# Mutations in a minibinder designed against bleomycin resistance protein

The target is bleomycin resistance protein from Bacillaceae.

Target sequence: MIIPIFRIFDIEKTHSFYIKYLGFKMDWKHQYEENMPFYFQVSLNDAVLHLSEHHGDSSPGSAIRIKINELKSYHSLLSEKEYSYSKPAVEKTPWGTIELTVIDPFSNKITFYEEIE

Starting binder sequence: HRRLTARERRRFARIFRRILREYVRRLGPRADDEQARYLAVFDASDAFYDALERDDEGGRLLRRNPYEVFAILYRAGKAFLAAAERRRRRRRQ

In silico complex, binder last:
Amino acid sequence: MIIPIFRIFDIEKTHSFYIKYLGFKMDWKHQYEENMPFYFQVSLNDAVLHLSEHHGDSSPGSAIRIKINELKSYHSLLSEKEYSYSKPAVEKTPWGTIELTVIDPFSNKITFYEEIE
Amino acid sequence: HRRLTARERRRFARIFRRILREYVRRLGPRADDEQARYLAVFDASDAFYDALERDDEGGRLLRRNPYEVFAILYRAGKAFLAAAERRRRRRRQ
Repeated sequence: MIIPIFRIFDIEKTHSFYIKYLGFKMDWKHQYEENMPFYFQVSLNDAVLHLSEHHGDSSPGSAIRIKINELKSYHSLLSEKEYSYSKPAVEKTPWGTIELTVIDPFSNKITFYEEIE
Repeated sequence: HRRLTARERRRFARIFRRILREYVRRLGPRADDEQARYLAVFDASDAFYDALERDDEGGRLLRRNPYEVFAILYRAGKAFLAAAERRRRRRRQ
């Protein structure tokens, strides 16, 4: 299992994007002391991410791909929600997938994809 | 290891704020874009650590007290973004 780390900076924007919009579960959060940066684990199905406000844990603007089932249904759920940064579309690729790309407030990118037989 | 003095903390905060103001100034009209402001904080943080490493005393203090330095940058970045949002709201009123 690989757990990517994304650089973030704003707890409320993080929660709005990952939890409220994308539907990730907040598994746990950690802050070593009051007024220190936060570190989070979030998950969606089998995908696990770490989100860090710490300088040096990750470079800004990282990108990952997440394989999921029923991508069009997931896109429909996202389309029912109001989120101000983008309205992603499902794209068909020449190599046999459909894909949906989102960009968080900190320029990290997630491409959800599903293989079509 | 020894904690940073109040003078050392104020010096680091002042240096970071100076760097951050320059990076945001470079954004020009994009300074109203929230995502651009976050990226400026990240770039200013990189620039701050680079500057500190080039200074003999700054580098020593950083290596001895990395978490206190993180806290200084974190608080200064949060304060900056809060002030930027207040200025944006006033322009809309």

All structures and binding outcomes described here are computed predictions, and none has been measured.

## Trial 1. S45→R

Binder S45, in helix 2, only grazes target H55. With S45→R, predicted binding is much weaker, and the starting sequence remains the working design. The variant has no reliable modelled pose. Target R7 lies nearby, so a long, positively charged side chain may be repelled or crowded here.

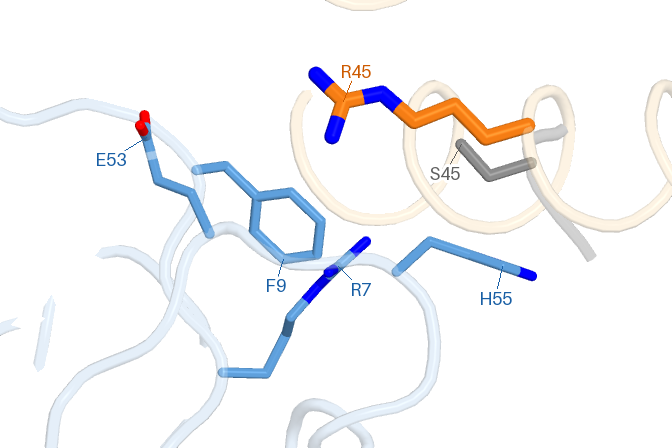
S45→R beside target R7, F9, E53 and H55, with the old side chain in gray, the new one in orange and target residues in blue. Only one of the repeated predictions is pictured each time, with dashes for its possible hydrogen bonds; the text goes by what most predictions agree on, which may be fewer bonds.

## Trial 2. S45→A/Y74→W

Binder S45 has only its marginal contact with target H55, whereas Y74, in helix 4, rests against target F9, N35, M36 and P37 and hydrogen-bonds to E53. The pair makes predicted binding much weaker and is discarded. No dependable complex emerges, so the loss of serine's hydroxyl cannot be separated from the added bulk of tryptophan.

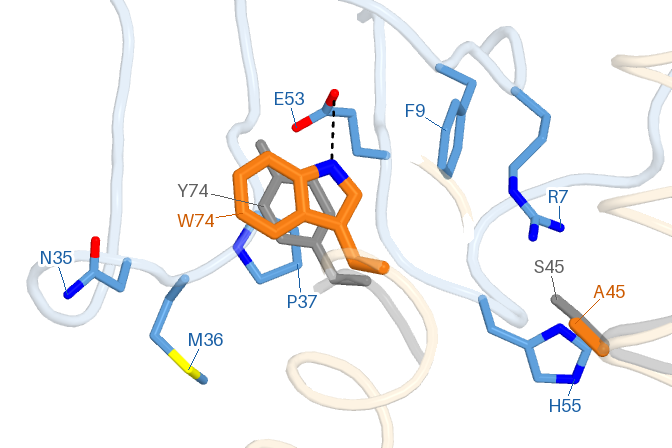
Y74→W and S45→A with target R7, F9, M36, P37, E53 and H55.

## Trial 3. Y38→H/Y49→H/L81→F

In helix 2, binder Y38 lies against target F9, P105 and F106 and hydrogen-bonds to D10, while Y49 touches target H55. Binder L81, in helix 4, meets target F9. Predicted binding is about the same, and none of the mutations is kept.

H38 retains only target F9 and F106, H49 has no stable partner, and F81 stays on F9. Elsewhere, binder R3 gains a salt bridge to target E33, and binder F42 leaves target R7 and I8 and reaches H55. Gains and losses may roughly cancel.

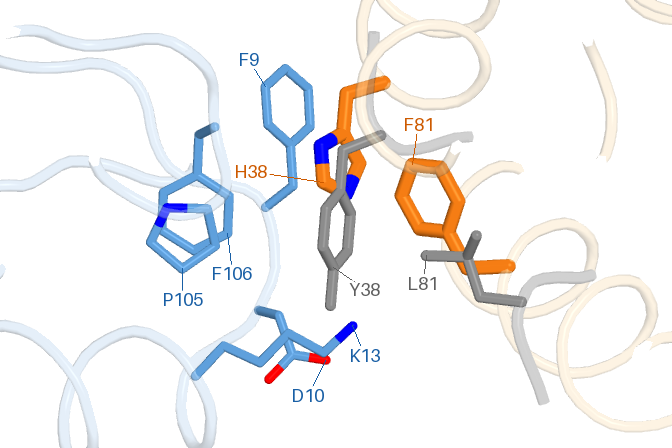
Y38→H and L81→F with target F9, D10, K13, P105 and F106.

## Trial 4. Q35→E

Binder Q35, in helix 2, hydrogen-bonds to the backbone of target D104. Much weaker binding is predicted for Q35→E, which is set aside. The variant cannot be placed on the target with confidence. Glutamate is nearly the same shape as glutamine, but it probably fails to donate the hydrogen bond and brings a negative charge close to an aspartate.

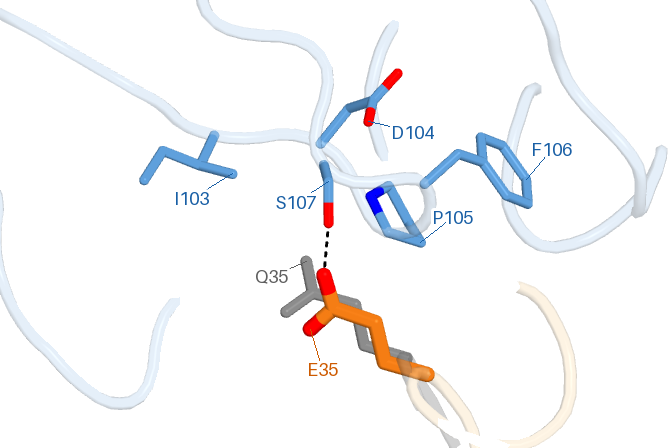
Q35→E beside target I103, D104, P105, F106 and S107.

## Trial 5. S45→E

This mutation replaces the binder serine that brushes target H55. Predicted binding becomes much stronger, and the variant is now the working design.

E45 forms a salt bridge with target R7 and lies against H55, while binder F42 loses contact with target I8. Glutamate appears to supply the reach and negative charge needed to engage R7, consistent with the opposite result for arginine in trial 1.

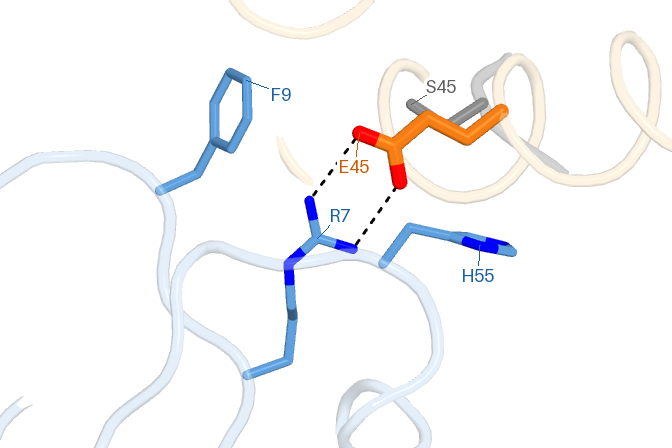
S45→E with target R7, F9 and H55.

## Trial 6. E45→V/F70→V

Binder E45 pairs with target R7 and touches H55, and binder F70, in helix 4, covers target P37, H54 and H55. With both changed to valine, predicted binding is weaker, so the working design stands.

V45 keeps target H55 but has no salt bridge. V70 touches target M36 and P37 and reaches neither histidine. Either loss could account for the result.

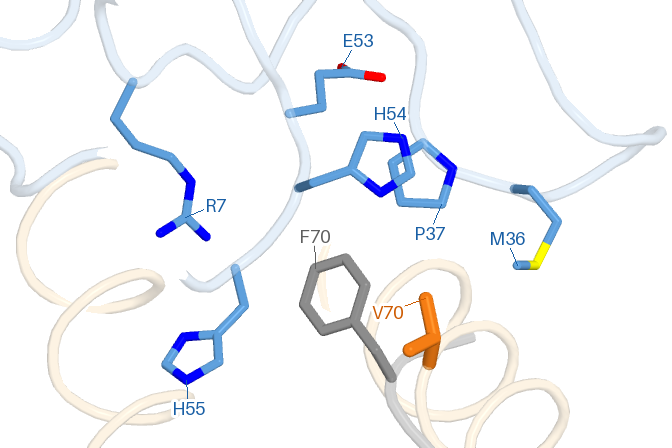
F70→V with target M36, P37, E53, H54 and H55.

## Trial 7. L39→Q/R75→Q

Binder L39, in helix 2, contacts target S107, and binder R75, in helix 4, skims target N35 and M36. The pair gives stronger predicted binding, and both glutamines enter the working design.

Q75 hydrogen-bonds to the backbone of target N35, while Q39 only grazes target P60. Binder K78 loses its hydrogen bond to the target F9 backbone and its salt bridge to E53. The new bond from Q75 is a plausible source of the gain, although neither mutation is tested alone.

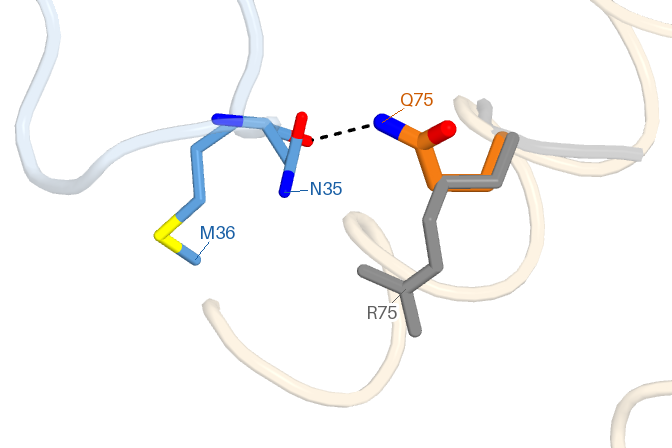
R75→Q beside target N35 and M36.

## Trial 8. F42→Y

Binder F42, in helix 2, sits among target F9, H55, S59 and P60. F42→Y leaves predicted binding essentially unchanged and is not adopted. Tyrosine touches the same residues, suggesting that the ring does the work and the hydroxyl adds little.

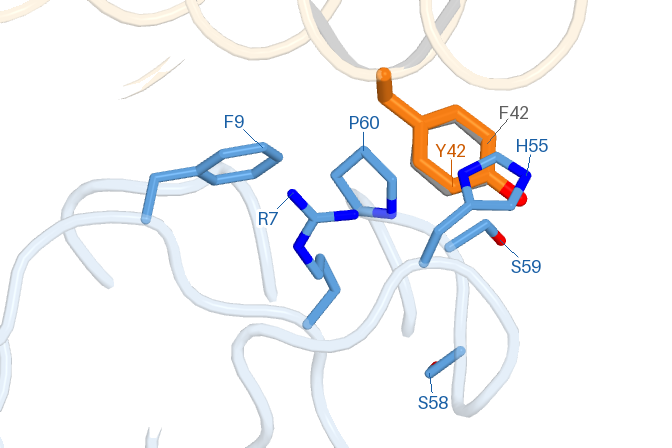
F42→Y among target R7, F9, H55, S59 and P60.

## Trial 9. A31→V/E68→H/F70→E

Binder A31 lies in a loop, without a stable target contact. In helix 4, binder E68 just reaches target M36, and F70 rests on target P37, E53, H54 and H55. Predicted binding is stronger, and all three mutations pass into the working design.

E70 stays against target P37 and hydrogen-bonds to H54 and the backbone of H55. H68 settles against target M36, while V31 still has no partner. A carboxylate can accept hydrogen bonds that a phenyl ring cannot, which may suit this histidine-bearing loop, but the gain belongs to the set as a whole.

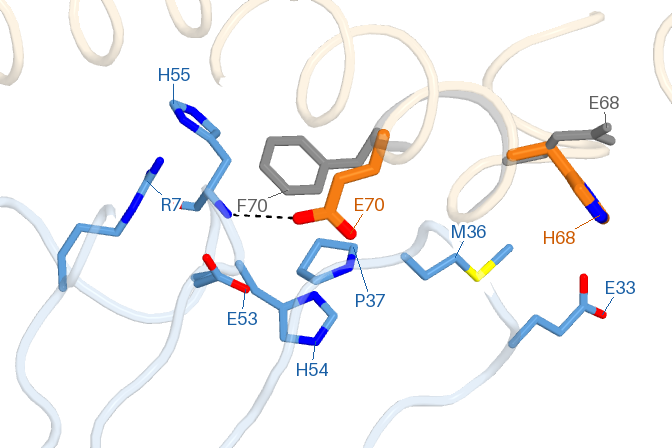
F70→E and E68→H with target M36, P37, E53, H54 and H55.

## Trial 10. E70→T/Y74→W/E85→D

All three binder positions are in helix 4. E70 hydrogen-bonds to target H54 and H55, Y74 lies along target N35, M36 and P37 and bonds to E53, and E85 has no lasting contact. The combination yields weaker predicted binding and is dropped.

T70 loses the hydrogen bonds and only brushes target P37 and H54. W74 preserves the tyrosine's contacts, including the bond to E53. D85 forms a salt bridge with target K13 but also approaches the like-charged D10. The short reach of threonine is a likely cause, though the other mutations may contribute.

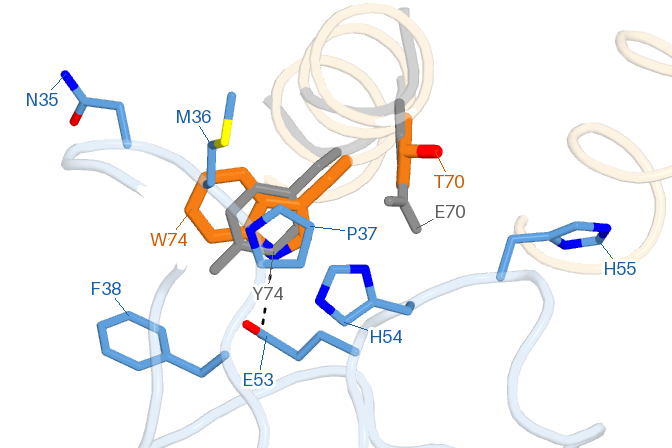
Y74→W and E70→T with target N35, M36, P37, E53, H54 and H55.

## Trial 11. Y38→A/E45→T/Y49→Q

Along binder helix 2, Y38 contacts target F9, P105 and F106 and now hydrogen-bonds to K13. E45 engages target R7 and H55, and Y49 also leans on H55. Predicted binding is much weaker, and the working design is retained.

No credible pose is found. Removing two aromatic rings and the charge that pairs with R7 probably strips too much from this helix, but the share of each mutation is unknown.

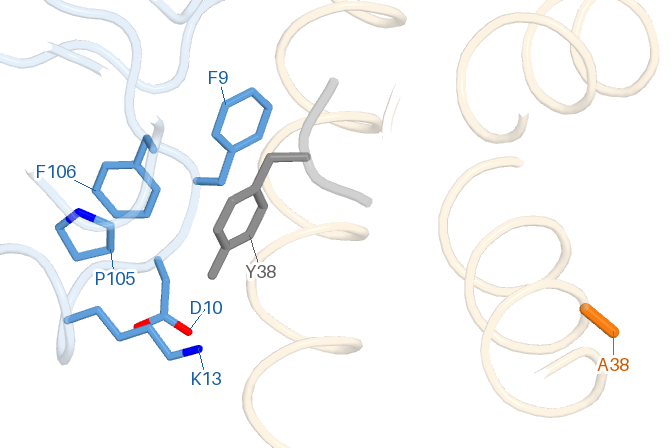
Y38→A, with the variant laid onto the earlier design's pose, beside target F9, D10, K13, P105 and F106.

## Trial 12. F42→Y

This mutation returns in the background from trial 9, where binder F42 still meets target F9, H55, S59 and P60. There is no appreciable change in predicted binding, and phenylalanine stays. Y42 reproduces those contacts, with its hydroxyl again gaining no hydrogen bond to the target.

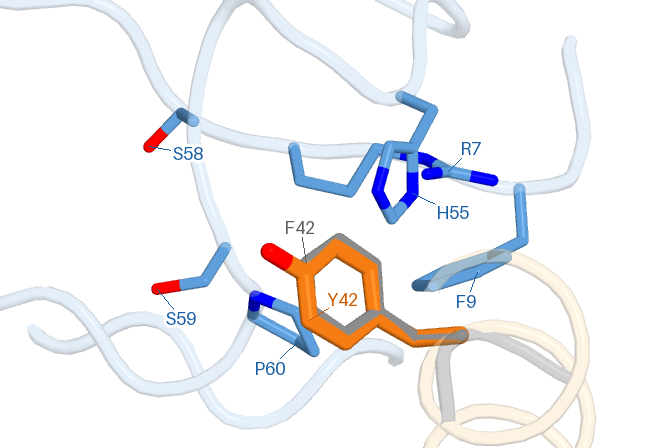
F42→Y with target F9, H55, S58, S59 and P60.

## Trial 13. H68→Y

Binder H68 rests against target M36. With tyrosine in its place, predicted binding is similar, so histidine is kept. Y68 holds M36 and adds a hydrogen bond to target E33, while binder E34 loses its close packing with target K13. The extra bond may be offset by that loss or may be worth little in competition with water.

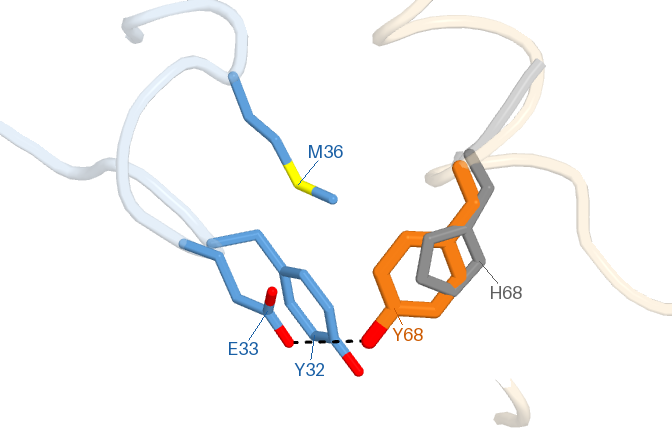
H68→Y beside target Y32, E33 and M36.

## Trial 14. Y49→F

Binder Y49 lies against target H55. Y49→F makes little difference to predicted binding and is not carried forward. Phenylalanine maintains the contact, so the hydroxyl appears dispensable.

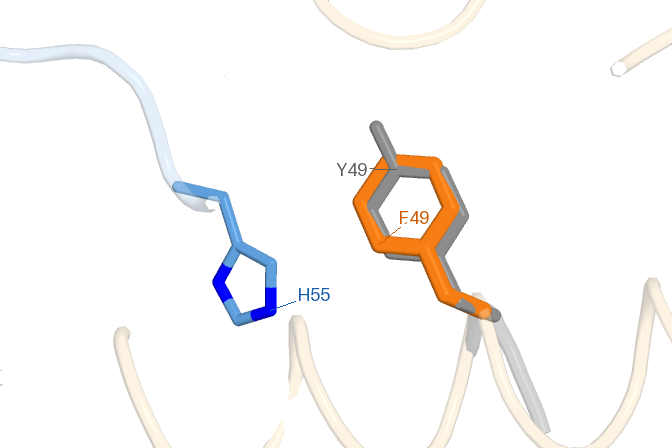
Y49→F beside target H55.

## Trial 15. F42→Y/L52→V

Binder F42 contacts target F9, H55, S59 and P60, while L52, further along helix 2, has no steady target partner. Predicted binding stays about level, and neither mutation is retained.

Y42 keeps the same neighbors, and V52 gains none. Binder Q35 loses its bond to the target D104 backbone, and binder Y38 loses target P105. The contacts do not explain why these losses carry no evident cost.

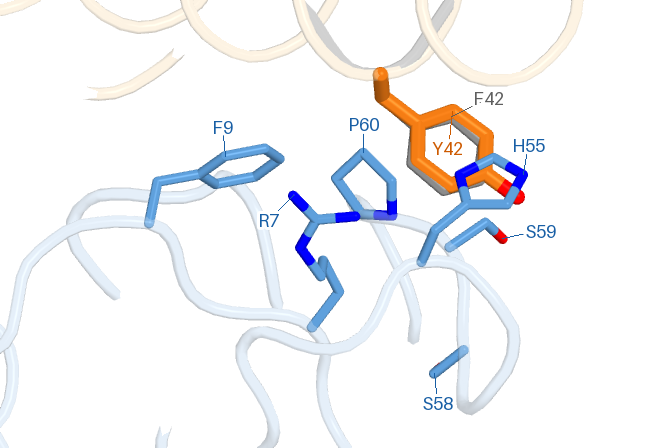
F42→Y surrounded by target R7, F9, H55, S59 and P60.

## Trial 16. R2→P

Binder R2, in the N-terminal loop, makes no persistent target contact. Predicted binding is effectively the same after R2→P, and the working design is unaltered. Proline makes no contact either, and its rigid backbone is probably tolerated because the position lies outside both the helices and the interface.

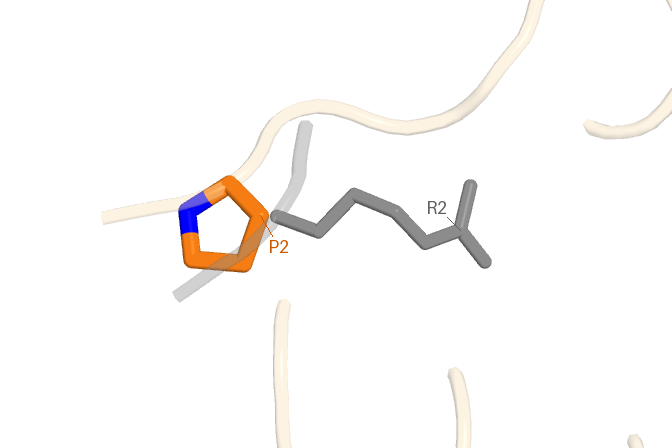
R2→P, with no target residue close enough to be drawn.

## Trial 17. E45→S

Binder E45 forms a salt bridge with target R7 and both touches and hydrogen-bonds to H55. Restoring the original serine gives weaker predicted binding, so glutamate stays.

S45 only skims H55. Binder Y38 switches its hydrogen bond from target K13 to D10, and binder F42 loses target H55. This single reversal supports the value of glutamate's charge and reach. The penalty is smaller than the gain in trial 5, perhaps because the later mutations help hold the complex together.

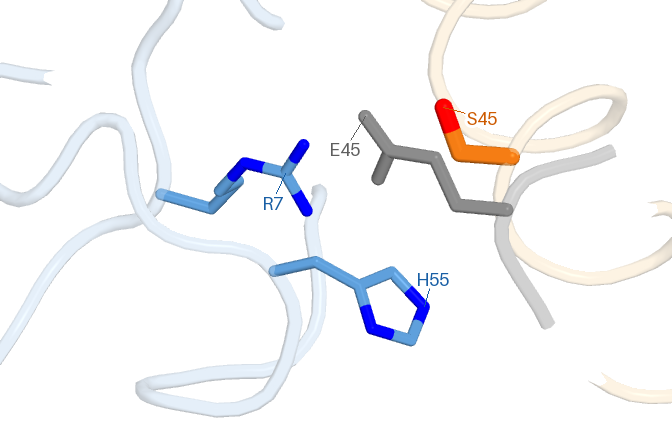
E45→S with target R7 and H55.

## Trial 18. R3→Q/E70→R

Binder R3, in the N-terminal loop, grazes target E33. Binder E70 sits against target P37 and hydrogen-bonds to H54 and the H55 backbone. Weaker binding is predicted for the pair, which is rejected.

Q3 has no stable contact, and R70 only brushes target M36 and H54. Binder Q35, Y38 and A71 also lose contacts with target D104, P105 and M36, respectively. Arginine's side chain cannot accept hydrogen bonds as glutamate's does, making position 70 the likelier cause, though it is not isolated.

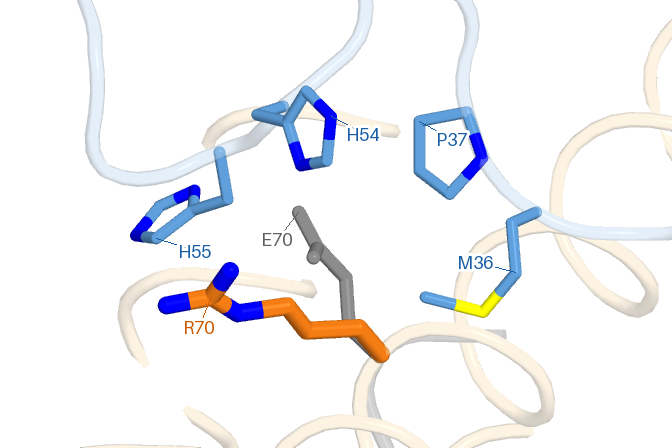
E70→R with target M36, P37, H54 and H55.

## The final design and what the target favors

The best design overall is the working design from trial 9, which carries A31→V/L39→Q/S45→E/E68→H/F70→E/R75→Q. Its predicted binding is much stronger than that of the starting design, and its interface is modelled with confidence.

Final binder sequence: HRRLTARERRRFARIFRRILREYVRRLGPRVDDEQARYQAVFDAEDAFYDALERDDEGGRLLRRNPYHVEAILYQAGKAFLAAAERRRRRRRQ

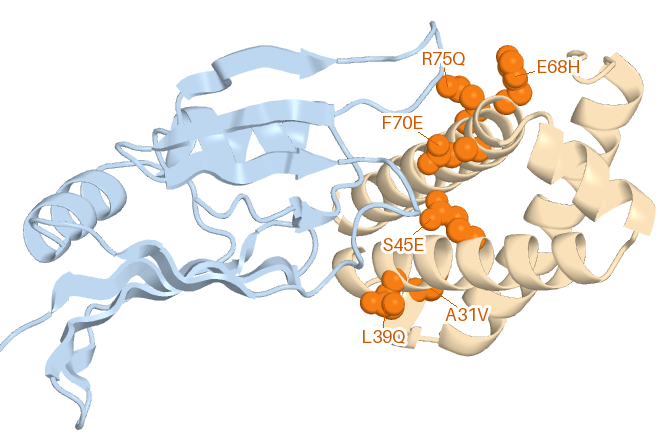
The whole final complex, with the target in pale blue, the binder in pale orange and side chains that differ from the start as orange spheres.

The predictions favor an interface carried by binder helices 2 and 4. The clearest preference is for glutamate at 45, where it pairs with target R7 and bonds to H55. Around it, they favor aromatic rings at 38, against target F9, P105 and F106, at 42, against F9, H55, S59 and P60, and at 49, against H55. Phenylalanine and tyrosine serve about equally at 42 and 49. Glutamine is preferred to glutamate at 35, beside the target D104 backbone. Binder E34 and D46 add polar contacts with target K13 and H55, respectively, but are never varied.

On helix 4, the favored design has glutamate at 70 for target H54 and H55, tyrosine at 74 for the N35–P37 loop and E53, and glutamine at 75 for the N35 backbone. These preferences are less certain because each is tested only alongside other mutations. Histidine or tyrosine at 68 joins binder Y67 and A71 in covering target M36.

The predictions argue against arginine or serine at 45, a negative charge at 35, and stripping the rings and the acid from helix 2 together. More tentatively, they disfavor valine, threonine or arginine at 70, none of which makes glutamate's hydrogen bonds to the target's histidine loop.